The target was glutathione S-transferase, N-terminal domain-containing protein 1, from Pseudomonas.

Target sequence (possibly a single domain): MAHLIRISDVPRARWIALRDQLAADGWTLIRGGGLDHSWATLHRGEPVIEMQWDNWTEGEITYAQEQAGLIEAQLPEDIRALPKAP

Starting nanobody, numbered sequentially along the chain: QVQLQESGGGLEQAGDSLRLSCAASGLTGPVLISGWFRQAPGKEREFVAYIFGLTGRTYYTNSVKGRFTISRDNAKNTVYLQMNSLKPEDTAVYYCARLVALYDGGISSVKVYWGQGTQVTVSS

Structure prediction before any mutation:
């Protein structure tokens, strides 16, 4: 079973900036959403990041624990410093 | 080779329920999103529901919210659509889709695989 790492409470502006930064860094981005939510998937080889934002919660970033070392090395320091939950 | 097999379509009365299944074989990378789409005669294919590969979060088109539920069984590589309170307006061919991450020759990309469709017909 895969265990997930979640970074929650990411302000919307920072969530958008992170999504766009990862895409500019070479991650393949698919994005979508509606009036009250936004989502994205990013992948670079096997590692996958899911990103979510909606009107009722702050932004969220999710990835598999087994990929955390590779993914976190590519995250900006301010994002890496945020609290993580399983 | 990747194959998607839908099943569970049929003829139903308005108000009835139906469960569609979509089994996948031959997947060669992470499934980013799985979904159901439908196409009524003379109309464009439209989004019905999708489910995210990591978190299992779901989204629905407005006309099916509260009536349809997408779910998954990752051990069986299968995605389901539970369709309750069917209406004649739900009559369509229903297609399963999988959006799969690919990594080939150092290049990341995405491929969408489609099933061949299953007919759902709802009479009043």
């Amino acid at each position: 079973m895969a265990h997930l790492i979640r970074i929650s409470d990411v302000p919307r502006a920072r969530w958008i900036a992170l999504r766009d930064q990862l895409a500019a860094d070479g991650w393949t981005l698919i994005r979508g959403g509606g009036l009250d939510h936004s989502w994205a998937t990013l992948h670079r080889g096997e590692p996958v990041i899911e990103m979510q934002w909606d009107n009722w919660t702050e932004g969220e970033i999710t990835y598999a624990q087994e990929q955390a070392g590779l993914i976190e090395a590519q995250l900006p320091e301010d994002i890496r410093a945020l609290p993580k939950a399983p | 080779q990747v194959q998607l097999q839908e099943s569970g379509g049929g003829l139903e009365q308005a108000g009835d329920s139906l469960r569609l299944s979509c089994a996948a074989s031959g997947l060669t990378g992470p499934v980013l999103i799985s979904g159901w789409f439908r196409q009524a005669p003379g109309k464009e294919r439209e989004f019905v529901a999708y489910i995210f590969g990591l978190t299992g979060r779901t989204y629905y088109t407005n006309s099916v919210k509260g009536r349809f539920t997408i779910s998954r069984d990752n051990a069986k590589n299968t995605v389901y659509l539970q369709m309750n309170s069917l209406k004649p307006e739900d009559t369509a061919v229903y297609y399963c889709a999988r959006l799969v991450a690919l990594y080939d020759g150092g290049i990341s990309s995405v491929k969408v695989y489609w099933g061949q469709g299953t007919q759902v017909t709802v009479s009043s």

All structures and binding outcomes were computed, and none was measured.

## Mutant 1: P30R/L54H

Binder Pro30 (CDR1) and Leu54 (CDR2) both rested on target Val48, with Leu54 also contacting Leu4 and Glu50. Introduced into the binder, P30R/L54H gave a severely compromised predicted affinity. The pose shifted, Arg30 only grazed the target, and His54 hydrogen-bonded to target Gln67 but lost Leu4. Polar side chains probably suited this hydrophobic patch poorly.

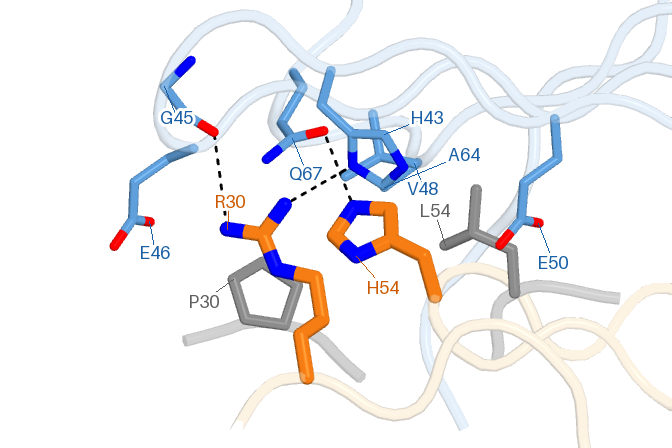
P30R and L54H near target Val48, Glu50 and Gln67, with old side chains gray, new ones orange and target residues blue. In every panel, a dashed line is a polar contact in that particular model; the text goes by what most predictions agree on, which may be fewer bonds.

## Mutant 2: L32D/L54R/S109G

Binder Leu32 (CDR1) shared target Val48 with Leu54, while Ser109 (CDR3) made a backbone hydrogen bond with target His43. The variant was predicted to leave the binder far less able to bind. No reliable pose emerged, perhaps because charged groups were costly to bury against valine.

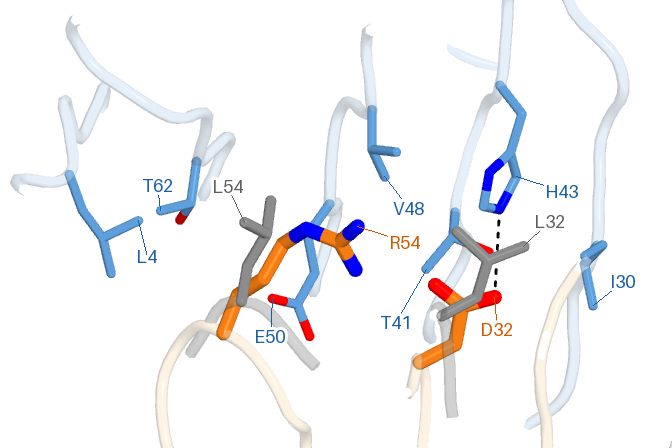
L32D and L54R near target Leu4, Val48 and Glu50.

## Mutant 3: G53Q/L54A/Y59W

In CDR2, Gly53 and Leu54 made backbone hydrogen bonds with target Glu50, while Tyr59 lay against target His37 and Trp39 and bonded to Gln52. Judged against the working design, the variant's modelled hold was much looser. Its placement was uncertain, leaving the cause open, although alanine offered little of leucine's packing surface.

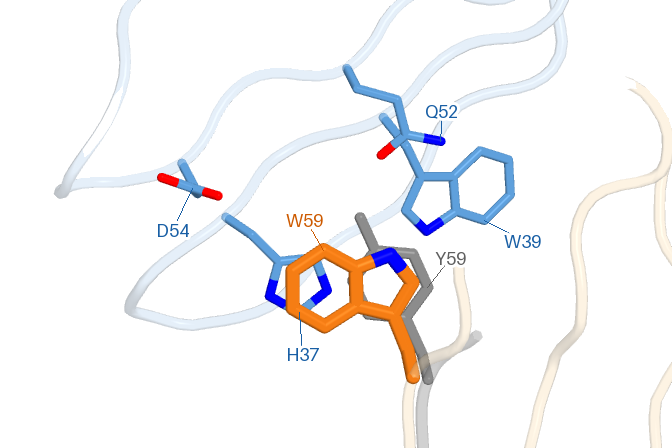
Y59W near target His37, Trp39, Gln52 and Asp54.

## Mutant 4: I33D/Y50R

Binder Ile33 (CDR1) and Tyr50 (CDR2) flanked target Trp39, and Ile33 also met Thr41. It seemed from the prediction that this variant bound far less strongly. No dependable complex was obtained; surrounding the indole ring with charges may have removed important nonpolar contact.

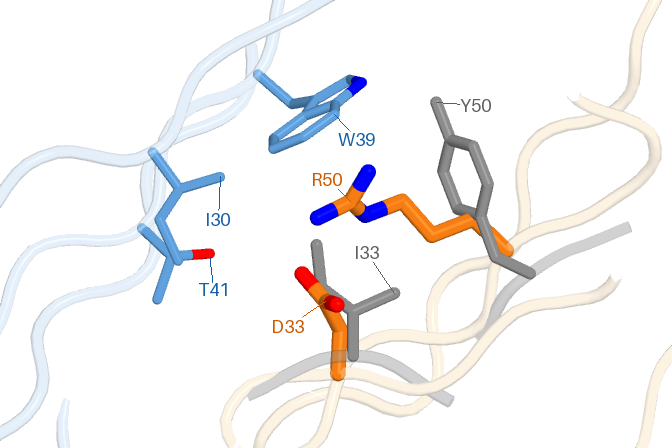
I33D and Y50R near target Ile30, Trp39 and Thr41.

## Mutant 5: F52V/T55G/Y103S

Binder Phe52 (CDR2) covered target Trp39, Thr41 and Glu50. Thr55 hydrogen-bonded to target Glu50 and touched Thr62, while Tyr103 (CDR3) lay over target Gly45. The computed effect was strongly unfavorable for binding. The binder could not be placed with confidence, possibly because of the loss of both an aromatic ring at position 52 and a hydroxyl at 55.

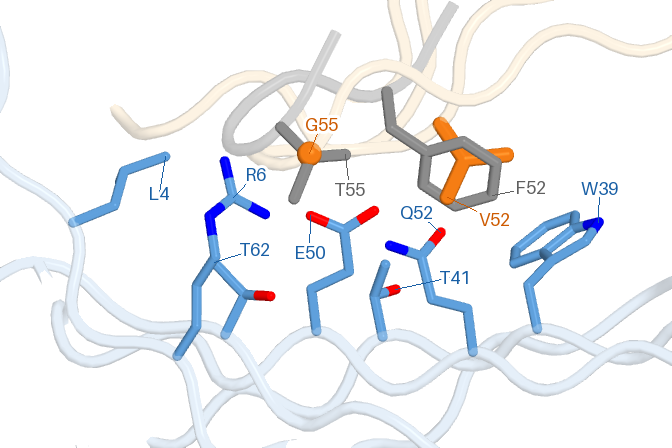
F52V and T55G near target Trp39, Thr41, Glu50 and Thr62.

## Mutant 6: T55S/L99Y

Binder Thr55 engaged target Glu50 through backbone and side chain, and Leu99 (CDR3) contacted target Ile30. The variant behaved in the model as an improved binder and became the working design. Ser55 kept the hydrogen bonds, while Tyr99 only brushed Ile30. Binder Leu54 gained contact with target Tyr63, and binder Ser108 with target His43. The smaller serine may have let CDR2 settle more closely, but neither mutation was tested alone.

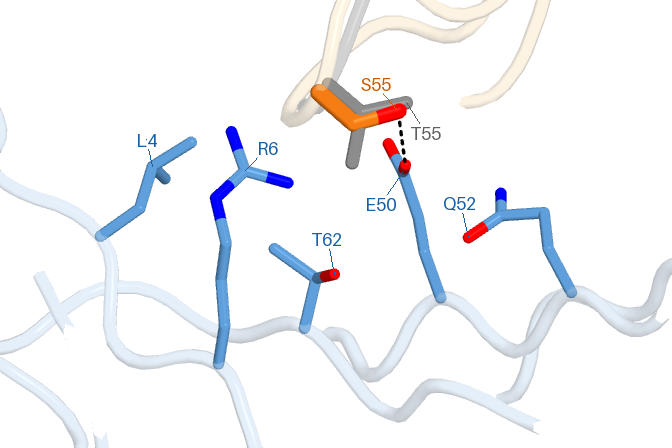
T55S near target Glu50, Gln52 and Thr62.

## Mutant 7: L32V/V110P

Binder Leu32 now spanned target Thr41 and Val48, while Val110 (CDR3) touched target Ile30. Together, the mutations sharply reduced the predicted affinity. Val32 reached only Val48, and although Pro110 added target Thr28, backbone bonds from binder Gly53 to target Glu50 and binder Leu102 to target His43 disappeared. Valine may have been too short, or proline may have distorted CDR3.

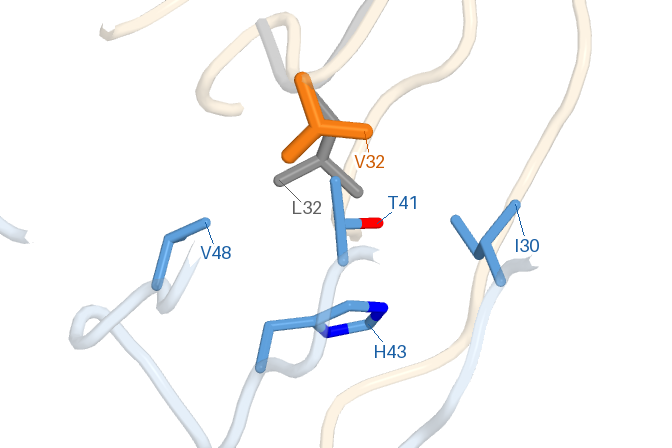
L32V near target Thr41 and Val48.

## Mutant 8: S55Q/V110Q

Binder Ser55 was hydrogen-bonded to target Glu50, and Val110 sat against target Ile30. The variant was expected to be much less able to bind. Gln110 retained Ile30, but Gln55 abandoned Glu50 for target Thr62, and CDR1 lost contacts with target Val48. A new salt bridge from binder Lys65 to target Asp36 did not compensate. Glutamine was probably too long for the serine's site.

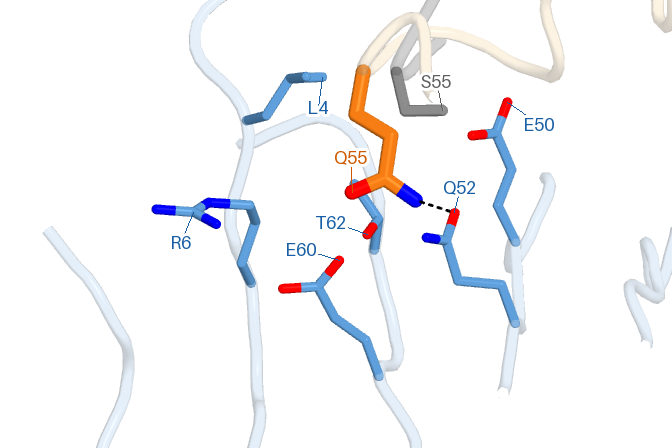
S55Q near target Glu50 and Thr62.

## Mutant 9: I33F/Y103S

Binder Ile33 contacted target Trp39 and Thr41, and Tyr103 covered target Gly45. Compared with the working design, the predicted hold was neither firmer nor looser, and the mutations were not kept. Phe33 retained Trp39 and traded Thr41 for target Ile30, while Ser103 still met Gly45. Position 33 apparently tolerated a larger hydrophobe, and position 103 did not seem to need a ring.

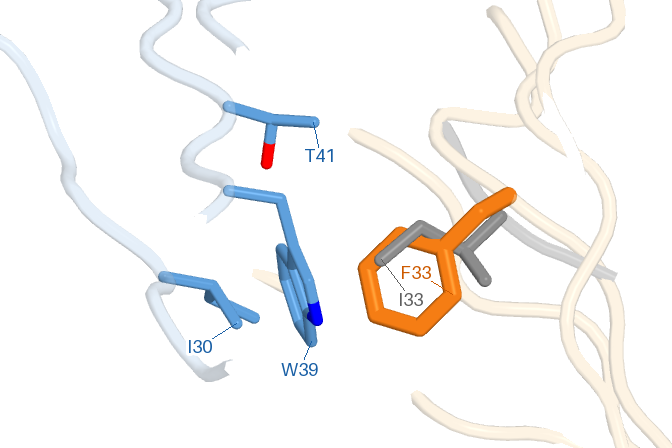
I33F near target Ile30, Trp39 and Thr41.

## Mutant 10: P30E/Y50D/Y103Q

Binder Pro30, Tyr50 and Tyr103 rested on target Val48, Trp39 and Gly45, respectively. The variant appeared in the model to bind less strongly. Gln103 added a hydrogen bond to the Gly45 backbone, but Glu30 and Asp50 scarcely reached their partners. Placing carboxylates beside nonpolar side chains was the likelier cost.

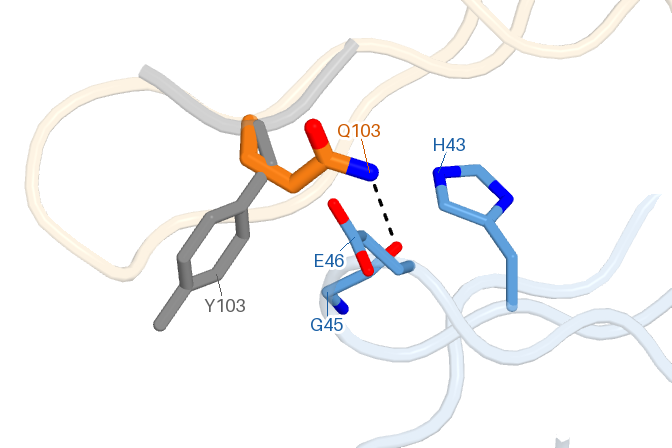
Y103Q near target His43, Gly45 and Glu46.

## Mutant 11: Y50D/S55N/Y59S

Binder Tyr50 and Tyr59 both lay against target Trp39, Tyr59 also touched His37, and Ser55 bonded to target Glu50. The predicted effect on binding was highly unfavorable. Asn55 kept Glu50 and added target Gln52, but Asp50 and Ser59 made no persistent contact. The extra hydrogen bonding probably could not replace the lost aromatic packing.

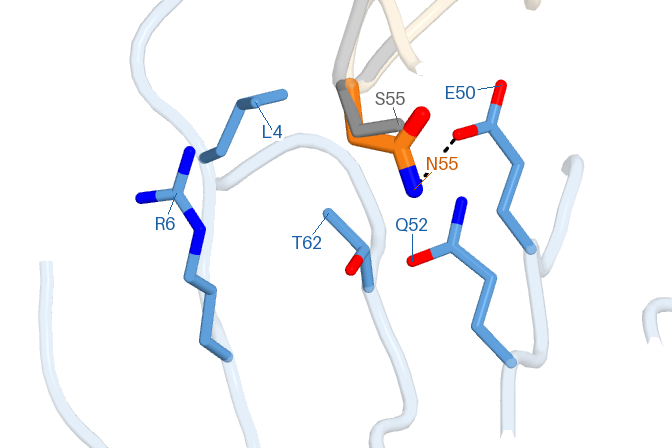
S55N near target Glu50 and Gln52.

## Mutant 12: S108N/S109G

In CDR3, Ser108 hydrogen-bonded to target Thr28 and Gly45 and touched His43, with which Ser109 made a backbone bond. The variant was modelled as roughly equivalent to the working design and was set aside. Asn108 bonded only to Thr28, while Gly109 preserved the bond to His43, suggesting that the side chain at 109 was dispensable.

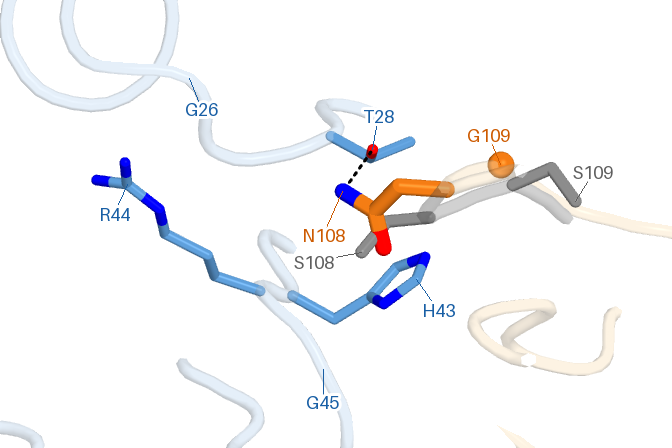
S108N and S109G near target Thr28, His43 and Gly45.

## Mutant 13: G29F/Y59W

Binder Gly29 (CDR1) had no regular target partner, whereas Tyr59 contacted target His37 and Trp39. Introducing G29F/Y59W improved the predicted affinity, and both mutations were carried forward. Trp59 lay against target His37 and Asp54 and hydrogen-bonded to Gln52, while Phe29 remained unengaged. The broader ring plausibly helped, though an indirect effect of Phe29 could not be excluded. The result also suggested that mutant 3 had suffered from its other mutations.

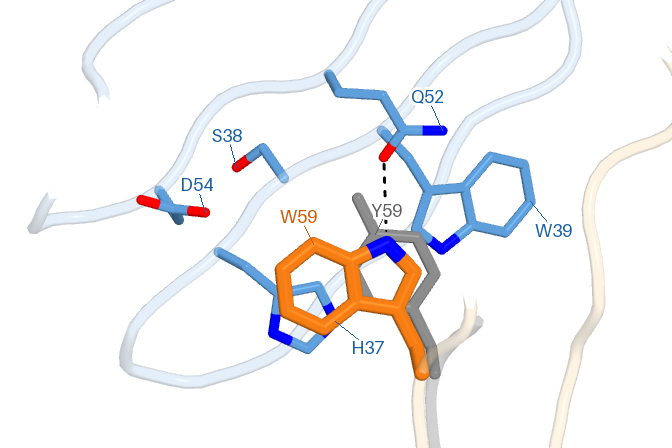
Y59W near target His37, Gln52 and Asp54.

## Mutant 14: L32N/L102N

Binder Leu32 bridged target Thr41 and Val48, and Leu102 (CDR3) made a backbone bond with target His43. The variant was predicted to bind far more poorly. Asn32 hydrogen-bonded to Thr41 and touched target Ile30, but both it and binder Leu54 lost Val48, and Asn102 disengaged. Uncovering Val48 probably outweighed the new polar contact.

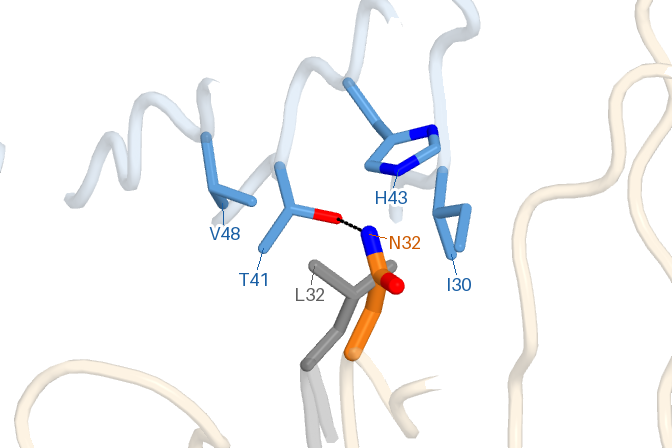
L32N near target Ile30, Thr41 and Val48.

## Mutant 15: L54N/W59N/L102H

Binder Leu54 nestled among target Leu4, Val48, Glu50, Thr62 and Tyr63. Trp59 engaged target His37, Gln52 and Asp54, and Leu102 bonded to target His43. Against the working design, the computed hold was far looser. Asn54 retained only Glu50, Asn59 touched His37 and bonded to Asp54, and His102 hardly met His43. Small amides seemed poor substitutes for large nonpolar surfaces.

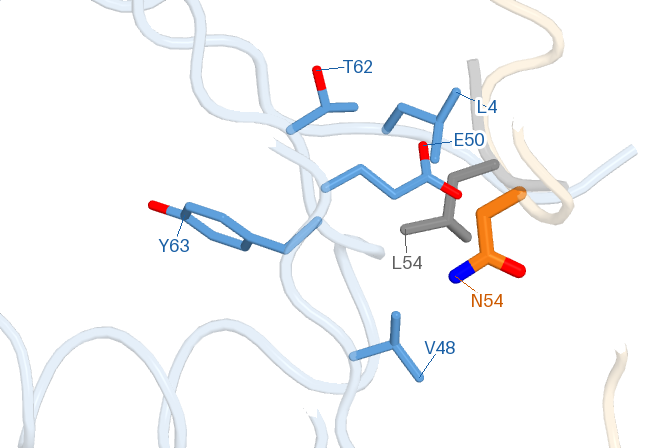
L54N near target Leu4, Val48, Glu50, Thr62 and Tyr63.

## Mutant 16: F52Q/S109K

Binder Phe52 lay across target Trp39, Thr41 and Glu50, while Ser109 bonded to target His43. The prediction suggested weaker binding than for the working design. Lys109 kept its backbone bond, and Gln52 hydrogen-bonded to target Thr41 and the Ala40 backbone but lost Trp39. Once more, polar bonds apparently failed to repay lost ring packing.

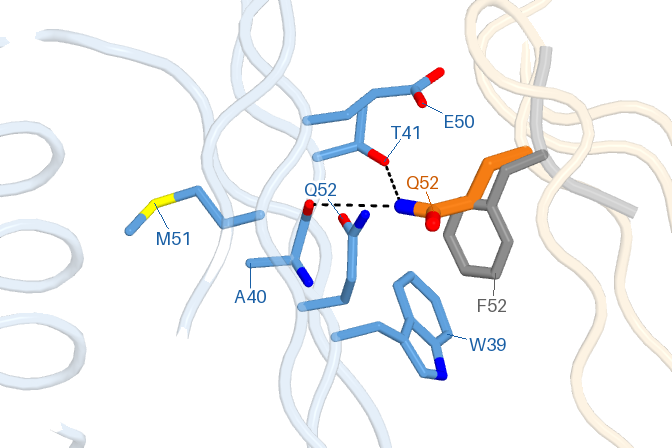
F52Q near target Trp39, Ala40, Thr41 and Glu50.

## Mutant 17: G53S/Y103F/S108N

Binder Gly53 only skimmed target Glu50, Tyr103 covered target Gly45, and Ser108 engaged target Thr28, His43 and Gly45. The computed effect was favorable for binding, and this became the working design. Phe103 extended onto target Glu46, Asn108 kept His43 and Gly45 but lost Thr28, and Ser53 remained marginal. Wider packing on the target loop may have helped, but the contacts did not clearly explain the gain.

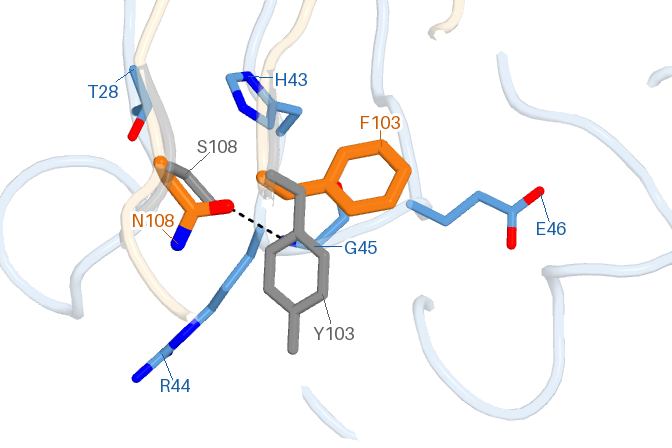
Y103F and S108N near target Thr28, His43, Gly45 and Glu46.

## Mutant 18: L32T/S55M/S109N

Binder Leu32 contacted target Thr41 and Val48, Ser55 bonded to target Glu50, and Ser109 to target His43. The variant behaved in the model as a badly compromised binder and was discarded. Thr32 moved to His43, Met55 touched Glu50 and target Thr62 without a side-chain hydrogen bond, and Asn109 lost His43. Binder Arg57 also came near the like-charged target Arg6. These disruptions probably acted together.

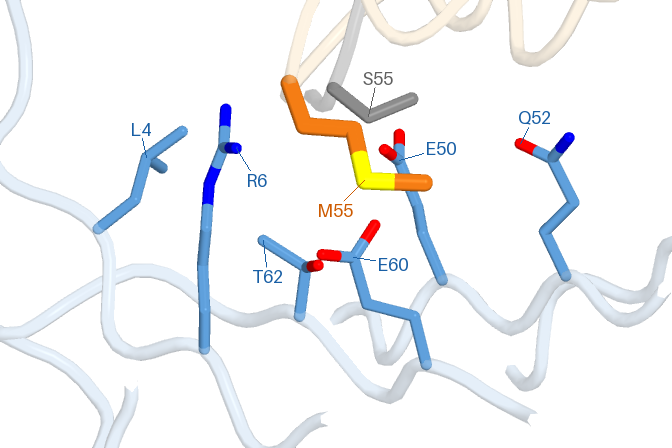
S55M near target Arg6, Glu50 and Thr62.

## The resulting design

The best design overall was mutant 17, which carried G29F/G53S/T55S/Y59W/L99Y/Y103F/S108N. Its interface was modelled with confidence, and it was predicted to bind far better than the starting nanobody.

Final sequence: QVQLQESGGGLEQAGDSLRLSCAASGLTFPVLISGWFRQAPGKEREFVAYIFSLSGRTWYTNSVKGRFTISRDNAKNTVYLQMNSLKPEDTAVYYCARYVALFDGGINSVKVYWGQGTQVTVSS

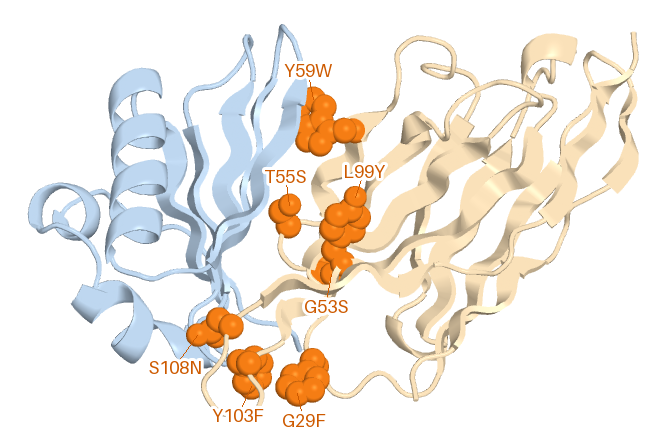
The final complex, with the target pale blue, the binder pale orange and side chains that differ from the start as orange spheres.

## What the predictions favored

Because mutations always came in groups, the preferences at individual positions were inferences. The predictions favored nonpolar coverage of the target's strands: leucines at binder positions 32 and 54 over target Val48, and a hydrophobe at 33 with aromatic rings at 50 and 52 around target Trp39. Every mutant that replaced Leu32, Tyr50, Phe52 or Leu54 had a lower predicted affinity. A large ring at binder position 59, preferably tryptophan, suited target His37, Gln52 and Asp54.

Target Glu50 was best served by the backbone of binder Leu54 and a small hydroxyl side chain at 55. In CDR3, binder Tyr99 and Val110 covered target Ile30, positions 102 and 109 made backbone bonds with target His43, and Phe103 and Asn108 met the target loop at Gly45. Positions 103, 108 and 109 appeared relatively tolerant.

The predictions disfavored charges beside target Val48 and Trp39, long side chains at binder position 55, and the exchange of established hydrophobic packing for additional hydrogen bonds.